Side-chain replacements in a minibinder against an HTH cro/C1-type domain-containing protein

The target is an HTH cro/C1-type domain-containing protein from unclassified Sporosarcina, or possibly one domain of it.

Target sequence: MDIGKFLRQCRKDHGMKQEELAFALNINQSDVSKIERGEKYPALDIFRNWTVQTQAIDLGIAFLYGTEILNTLPDIINTMSTMVAGIIHLF

Starting minibinder sequence: SKELKKLMKDAKEAKARLEKLKKLGLVSDGWLAFAEEQYQRFSDAVEKVSKMKLTKEQEEKVLKELIKLAEVVFAVLNILEKRAEKKKQ

Here is the predicted structure of the unmutated complex.
């Protein structure tokens, strides 16, 4: 689940319309739409406020932590590639 | 290794808890899909590592990252189970 889809799930699960969330975040509804579609990346303060407004801070923290791990794991596996080259090509 | 065997057991536990959440019907499909994605990434990584021949040093580094994936899966499960419990009240 990318960041835009995650944030859309937060809004939809909380029952907010895009225009209601945009007002709460003090941004344009078009920005909310673009962020949800992955056409624009939210600043960290926008991400935080989004999860606050949708009562999903806990899931937001889990999402960010999981994303950090995914960025590091391929590097670790790739570093070991000389011993398990046949398995590494599957990543 | 003892750590890898524990992680394999954790993957089985996570799957069982996720299936129980699905049967309860108290958590949205979108959050269940998010949890399923985290479980699949953890389970797939554990399986791939279990088939590797690694030095002790290499295994220790990979296991630290697998433990972090497990932490995400169980954090998500704990959150969703708590939300499901509140809806029963």
């Amino acid at each position: 689940m990318d960041i835009g889809k995650f944030l859309r799930q937060c809004r939809k699960d909380h029952g907010m319309k895009q225009e209601e969330l945009a007002f709460a975040l003090n941004i344009n509804q078009s920005d909310v739409s673009k962020i949800e579609r992955g056409e624009k990346y939210p600043a960290l303060d926008i991400f935080r406020n989004w999860t606050v407004q949708t009562q999903a801070i806990d899931l937001g923290i889990a999402f960010l932590y999981g994303t950090e791990i995914l960025n590091t794991l391929p590097d670790i596996i790739n570093t070991m590639s000389t011993m398990v080259a046949g398995i590494i090509h599957l990543f | 290794s003892k750590e890898l065997k524990k992680l394999m057991k954790d993957a089985k536990e996570a799957k069982a808890r996720l299936e129980k959440l699905k049967k309860l019907g108290l958590v949205s499909d979108g959050w269940l899909a998010f949890a399923e994605e985290q479980y699949q990434r953890f389970s797939d990584a554990v399986e791939k590592v279990s088939k590797m021949k690694l030095t002790k040093e290499q295994e220790e580094k990979v296991l630290k990252e697998l433990i972090k994936l497990a932490e995400v899966v169980f954090a998500v499960l704990n959150i969703l189970e708590k939300r499901a419990e509140k809806k029963k009240q």

Every structure and every effect on binding described here comes from computation rather than experiment.

The likely effect of Lys2Pro is that binding gets neither stronger nor weaker than in the starting design, which serves as the baseline until a mutant improves on it. Neither side chain holds a contact with the target from this position at the start of binder helix 1, and the replacement is not kept.

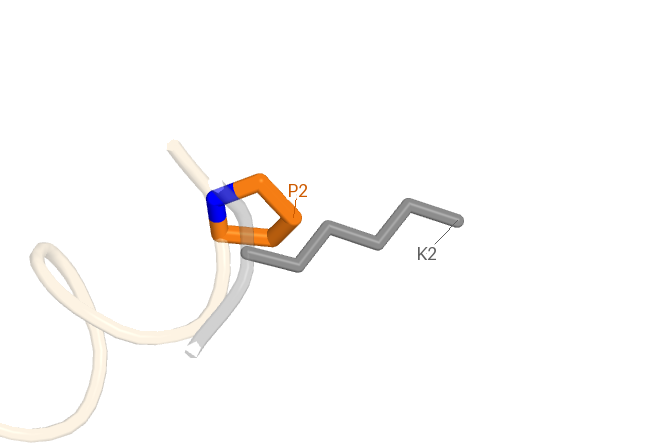
Lys2Pro, with no target residue near enough to draw; close-ups show the old side chain in gray, the new one in orange and any target residues in blue. The close-ups each come from a single predicted structure, whose polar contacts are dashed; some don't hold up in repeat predictions, and the text doesn't count them.

The mutant combining Glu37Gln, Glu65Asp and Leu80Asp is predicted to be affinity-reducing. In the baseline, binder Glu37 in helix 2 hydrogen-bonds to the backbone of target Met1, while in helix 3 Glu65 lies against target Leu73 and Ile76, and Leu80 against target Leu59. The mutant cannot be placed reliably on the target. A carboxylate beside the hydrophobic Leu59 is a plausible cost, but the three effects cannot be separated.

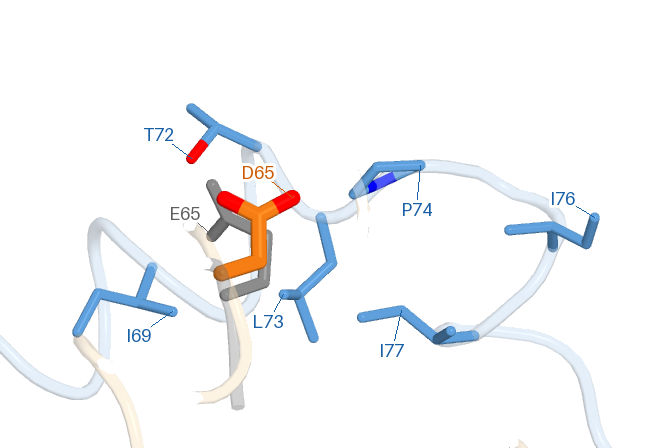
Glu65Asp, with target Leu73, Pro74, Ile76 and Ile77.

Following Lys48Leu, Lys53Gln and Leu80Gly, predicted binding is greatly reduced, and no dependable model of the complex emerges. Binder Lys48 has no lasting contact in the baseline, and the loop residue Lys53 only grazes target Val84. Suspicion therefore falls on Leu80Gly, which removes the side chain that meets target Leu59 and may loosen helix 3, although it is not tested alone.

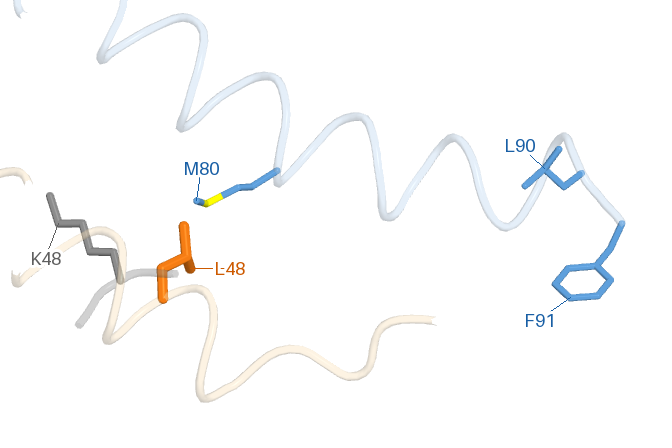
Lys48Leu, with target Met80, Leu90 and Phe91.

The likely effect of Lys20Glu is that binding stays about the same. This charge reversal in binder helix 1 involves no stable target contact before or after, and the baseline keeps its lysine.

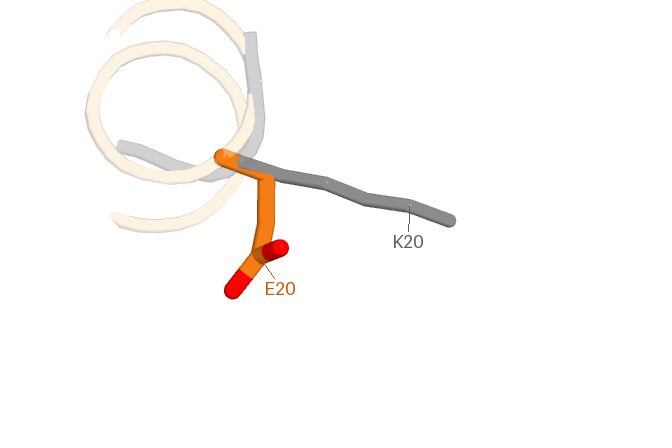
Lys20Glu, with no target residue close enough to show.

The Arg83Tyr mutant is classified by the prediction as affinity-reducing. Near the end of binder helix 3, Arg83 forms salt bridges with target Asp13 and Asp58 and a hydrogen bond to the backbone of target Gln55. Tyrosine gives these up and rests against target Leu59. A neutral ring appears to be a poor substitute for a positive charge between two carboxylates.

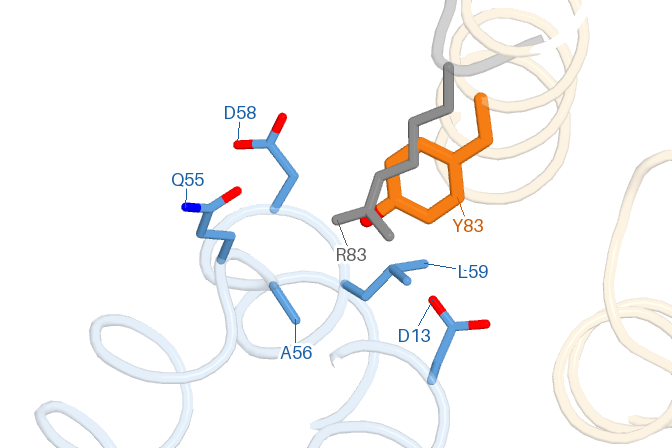
Arg83Tyr, with target Asp13, Gln55, Asp58 and Leu59.

Following Gln58Glu, modelled binding is essentially unaltered. Binder Gln58, early in helix 3, leans on target Met80, whereas the glutamate finds no steady partner. That contact seems to contribute little, and the replacement is not adopted.

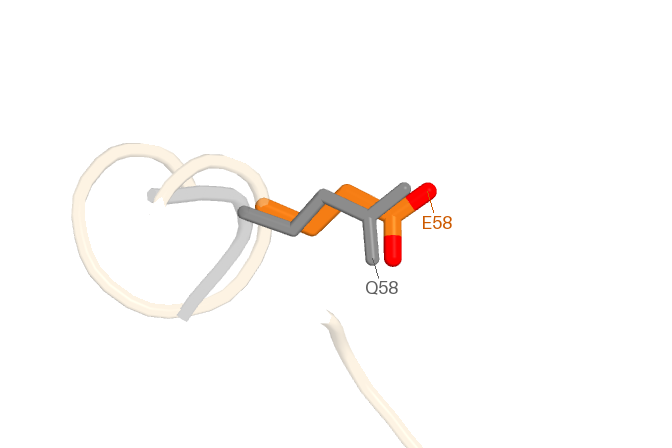
Gln58Glu, with the old binder laid onto the new pose and no target residue near enough to draw.

The likely effect of Phe34Gly is that binding gets much weaker. From binder helix 2, the Phe34 ring sits against a hydrophobic cluster of target Met1, Phe6, Leu59 and Phe63, and without it the binder has no well-defined position on the target. Glycine presumably leaves this patch uncovered and may also make the helix less stable.

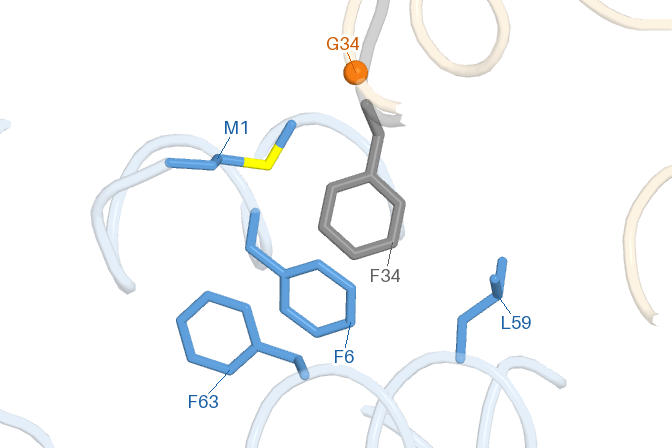
Phe34Gly, with target Met1, Phe6, Leu59 and Phe63.

The mutant carrying Trp31Thr, Glu65Lys and Val72Phe is predicted to be strongly affinity-reducing, and its bound arrangement is uncertain. In the baseline, binder Trp31 spreads across target Phe6, Gln9, Cys10, Asp13 and Leu59 and hydrogen-bonds to Asp13, while binder Val72 fits against target Tyr65 and Gly66. Threonine is too small to cover the surface that tryptophan does, phenylalanine may crowd the valine's site, and lysine reverses the charge beside target Leu73. Any of these could contribute.

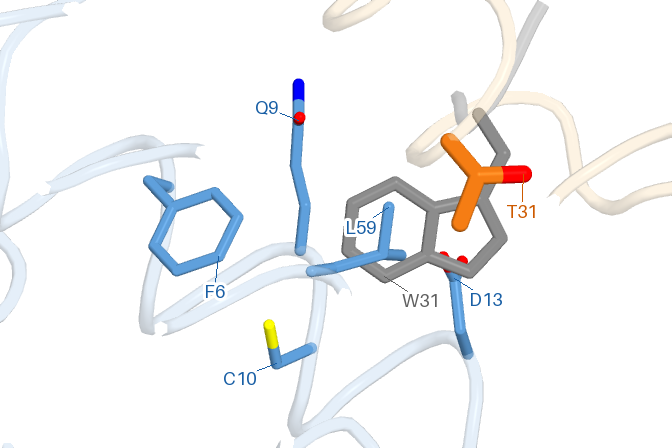
Trp31Thr, with target Phe6, Gln9, Cys10, Asp13 and Leu59.

Following Lys82Arg, computed binding is about the same, and the baseline stands. Although binder position 82 adjoins the salt-bridging Arg83, neither lysine nor arginine engages the target from it, in keeping with the way successive side chains of a helix point in different directions.

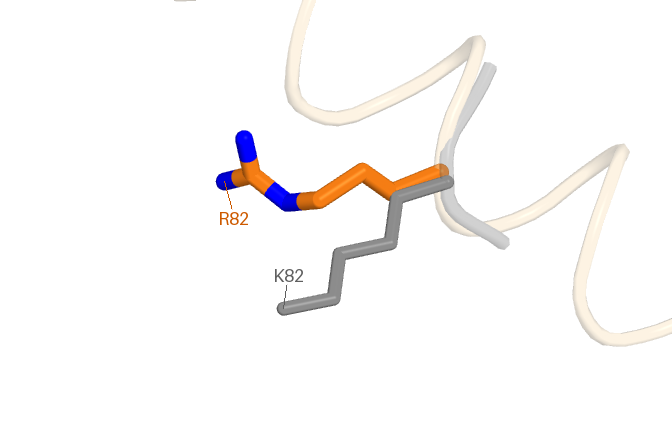
Lys82Arg, with no target residue within drawing range.

The Lys51Gln mutant is predicted to be affinity-neutral and is not carried forward. It removes a charge at the end of binder helix 2, where neither side chain has a consistent partner on the target.

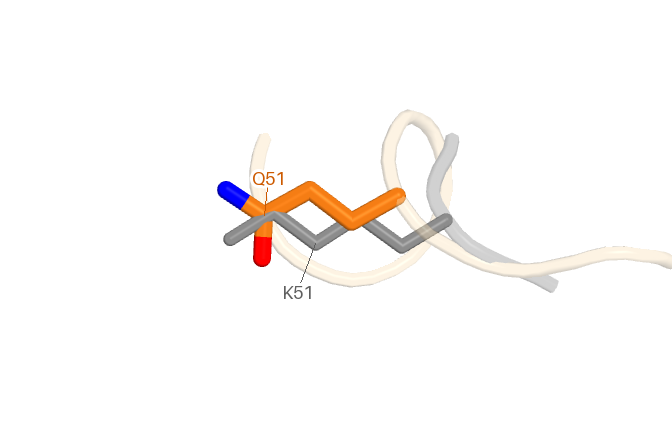
Lys51Gln, with no target residue close enough to show.

The likely effect of Lys9Glu, Glu36Ala and Arg41His together is that binding gets much stronger, and this mutant becomes the baseline. Binder positions 9, in helix 1, and 36, in helix 2, make no sustained target contact in either form. At position 41, histidine lies against target Leu70 just as arginine does, so these contacts do not explain the gain. A compact, largely neutral ring may suit a leucine neighbour better than a long cation, and alanine may steady helix 2, but no single replacement can be given the credit.

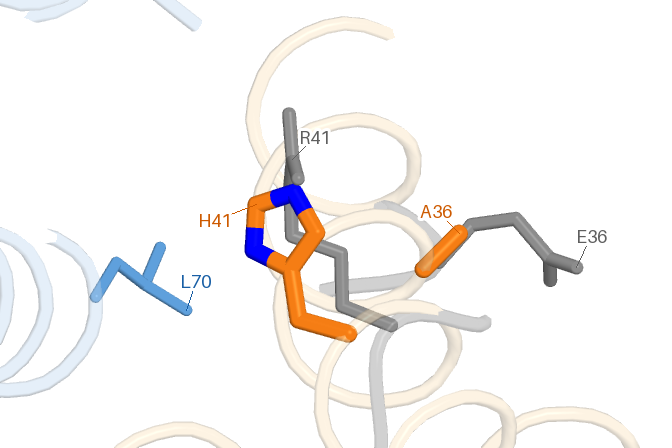
Arg41His and Glu36Ala, with target Leu70.

The Gly30Leu mutant is computed to be strongly affinity-reducing relative to the new baseline. Gly30, at the start of binder helix 2, only brushes target Met1 and Gln9. Leucine makes fuller contact with Gln9, but the hydrogen bond from binder Ser28 to that same residue disappears. The added bulk seems to disrupt a close polar fit that is worth more than the new packing.

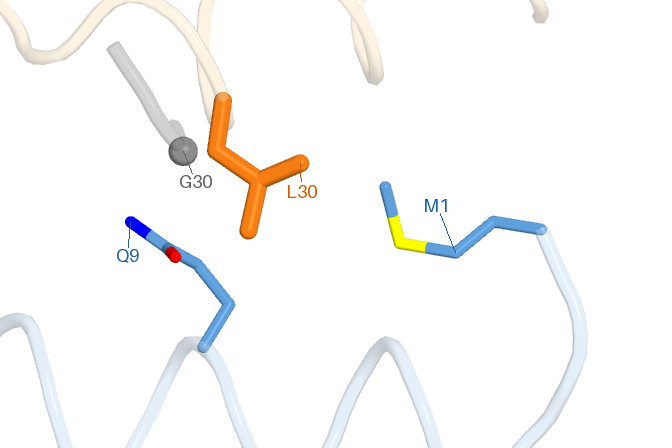
Gly30Leu, with target Met1 and Gln9.

Following Ser28Ala, Glu37Lys and Lys48Arg, predicted binding is sharply reduced. Alanine lacks the hydroxyl through which the binder's loop residue Ser28 hydrogen-bonds to target Gln9 and Asp13. Lysine at binder position 37 loses the glutamate's hydrogen bond to the backbone of target Met1 and scarcely reaches that residue. Binder Lys48 rests on target Ile77 in this baseline, a contact that arginine does not maintain. The lost hydrogen bonds are a reasonable explanation, though each replacement's share is unknown.

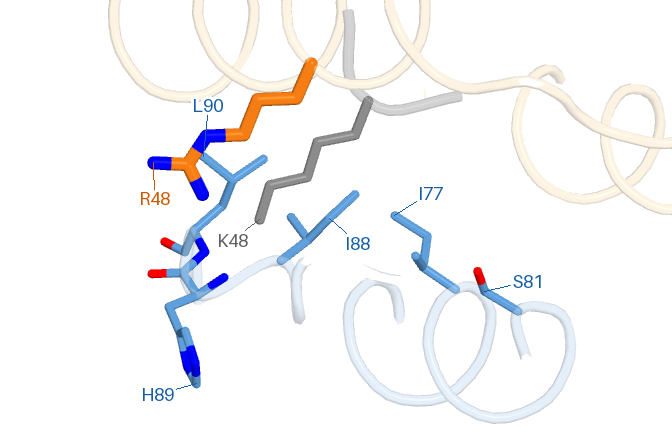
Lys48Arg, with target Ile77, Ser81, Ile88, His89 and Leu90.

The likely effect of Ala45Arg, Glu65Ala and Leu80Ala is that binding gets much weaker, with no trustworthy placement of the binder. In the baseline, Ala45 of binder helix 2 lightly touches target Leu73, and a long, charged arginine may fit poorly there. The other replacements shorten the side chains that meet target Leu73 and Leu59. Aspartate, glycine and alanine at binder position 80 all accompany predicted losses, which suggests a need for leucine's nonpolar bulk, although each comes with other changes.

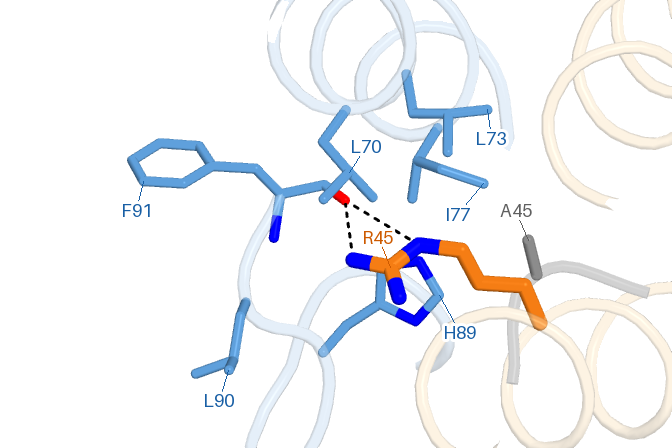
Ala45Arg, with target residues including Leu70, Leu73 and Ile77.

The Arg83Lys mutant is predicted to be affinity-reducing. Lysine retains the positive charge but only skims target Asp13 and Leu59, forming neither the salt bridges nor the backbone hydrogen bond to target Gln55. Elsewhere, binder Met52 loses contact with target Met80. Taken with the tyrosine mutant, this suggests that the site needs the reach and multiple hydrogen-bond donors of arginine's guanidinium group, and that charge alone is insufficient.

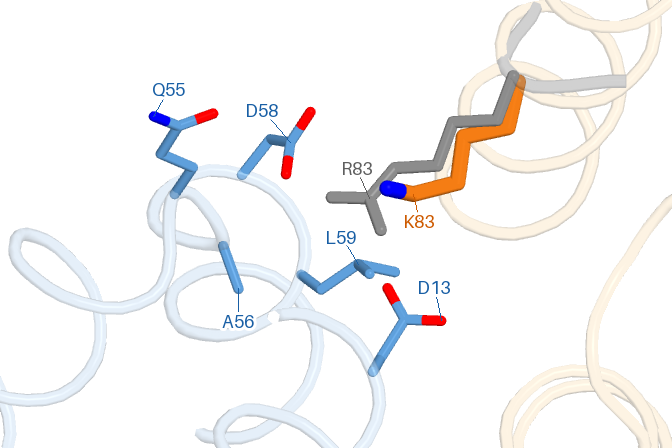
Arg83Lys, with target Asp13, Gln55, Asp58 and Leu59.

Following Val49Ala, Lys68Arg and Leu69Met, modelled binding is reduced, and the binder shifts on the target. Binder position 49 has no regular contact either way. In helix 3, Arg68 stays against target Tyr65 and adds hydrogen bonds to the backbone of Tyr65 and Gly66, but gives up the lysine's contact with target Ile69. Binder Leu69 meets target Ile69 and Leu70, whereas methionine holds neither. Binder His41 also parts from target Leu70, and binder Met52 from target Met80. The new hydrogen bonds apparently fail to repay this loss of packing.

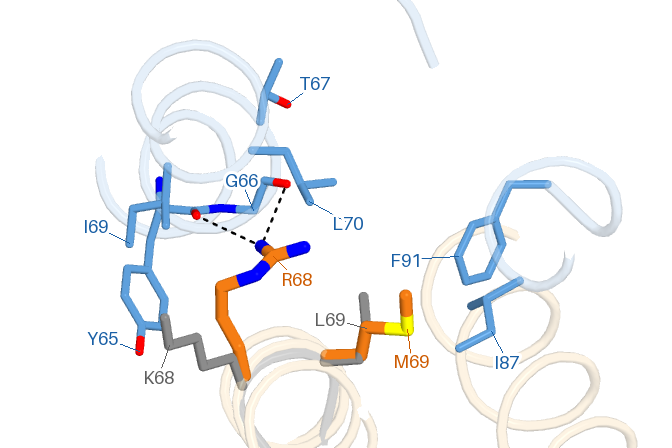
Lys68Arg and Leu69Met, with the old binder laid onto the new pose beside target Tyr65, Gly66, Ile69 and Leu70.

The Glu65Thr mutant is predicted to be affinity-enhancing and becomes the baseline. Binder Glu65 lies against target Leu73, whereas threonine settles on target Pro74 and Ile77, and binder Val62, one helical turn away, also gains contact with Ile77. An uncharged, branched side chain with a methyl group plausibly suits this nonpolar stretch better than a carboxylate. Aspartate, lysine and alanine appear here only in unfavorable triple mutants, so their individual effects remain unknown.

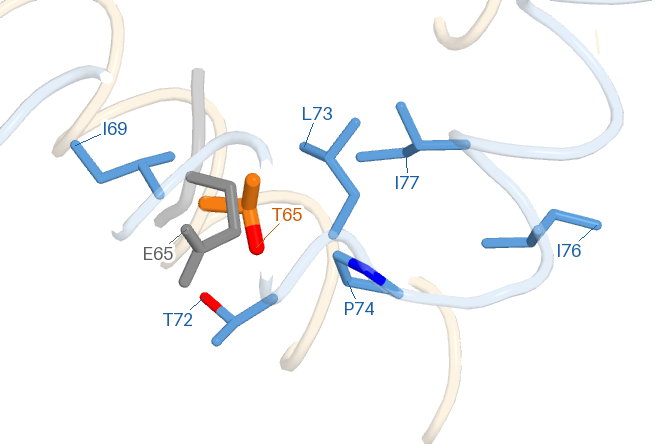
Glu65Thr, with target Leu73, Pro74, Ile76 and Ile77.

The best design overall carries Lys9Glu, Glu36Ala, Arg41His and Glu65Thr. It is predicted to bind much more strongly than the starting design, and its interface is modelled with confidence.

Final minibinder sequence: SKELKKLMEDAKEAKARLEKLKKLGLVSDGWLAFAAEQYQHFSDAVEKVSKMKLTKEQEEKVLKTLIKLAEVVFAVLNILEKRAEKKKQ

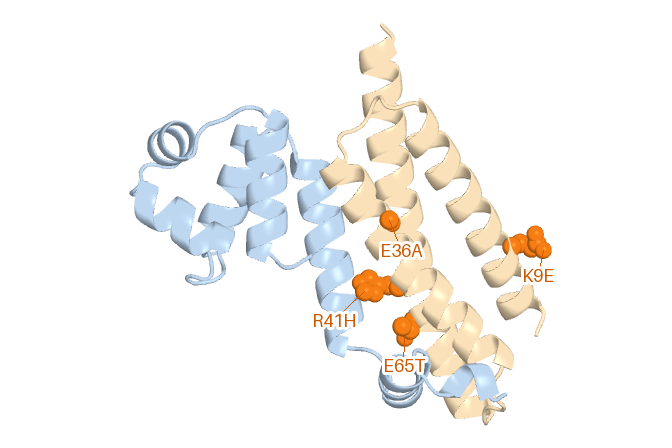
The whole final complex, with the target in pale blue, the binder in pale orange and the side chains that differ from the start as orange spheres.

The predictions favor a binder that covers the target's hydrophobic surface with helices 2 and 3. An aromatic Phe34 against target Met1, Phe6, Leu59 and Phe63 is supported by a single replacement. Support for the large Trp31 beside it, the compact Val72 at target Tyr65 and Gly66, and the aliphatic Leu69 and Leu80 at target Ile69 and Leu59 comes from combined mutants and is less certain. Threonine is preferred to glutamate at binder position 65, facing target Pro74 and Ile77, and binder His41 at target Leu70 is favored as part of a set with Glu9 and Ala36.

Among the binder's polar residues, the predictions favor Arg83 between target Asp13 and Asp58 and, more tentatively, the Ser28 hydroxyl at target Gln9 and Asp13 and the Glu37 carboxylate at the backbone of target Met1. Single replacements at binder positions 2, 20, 51, 58 and 82 make little predicted difference. The changes to avoid are adding bulk at Gly30, stripping down the aromatic and leucine side chains of the interface, exchanging Arg83 even for lysine, and gaining hydrogen bonds at the expense of hydrophobic packing.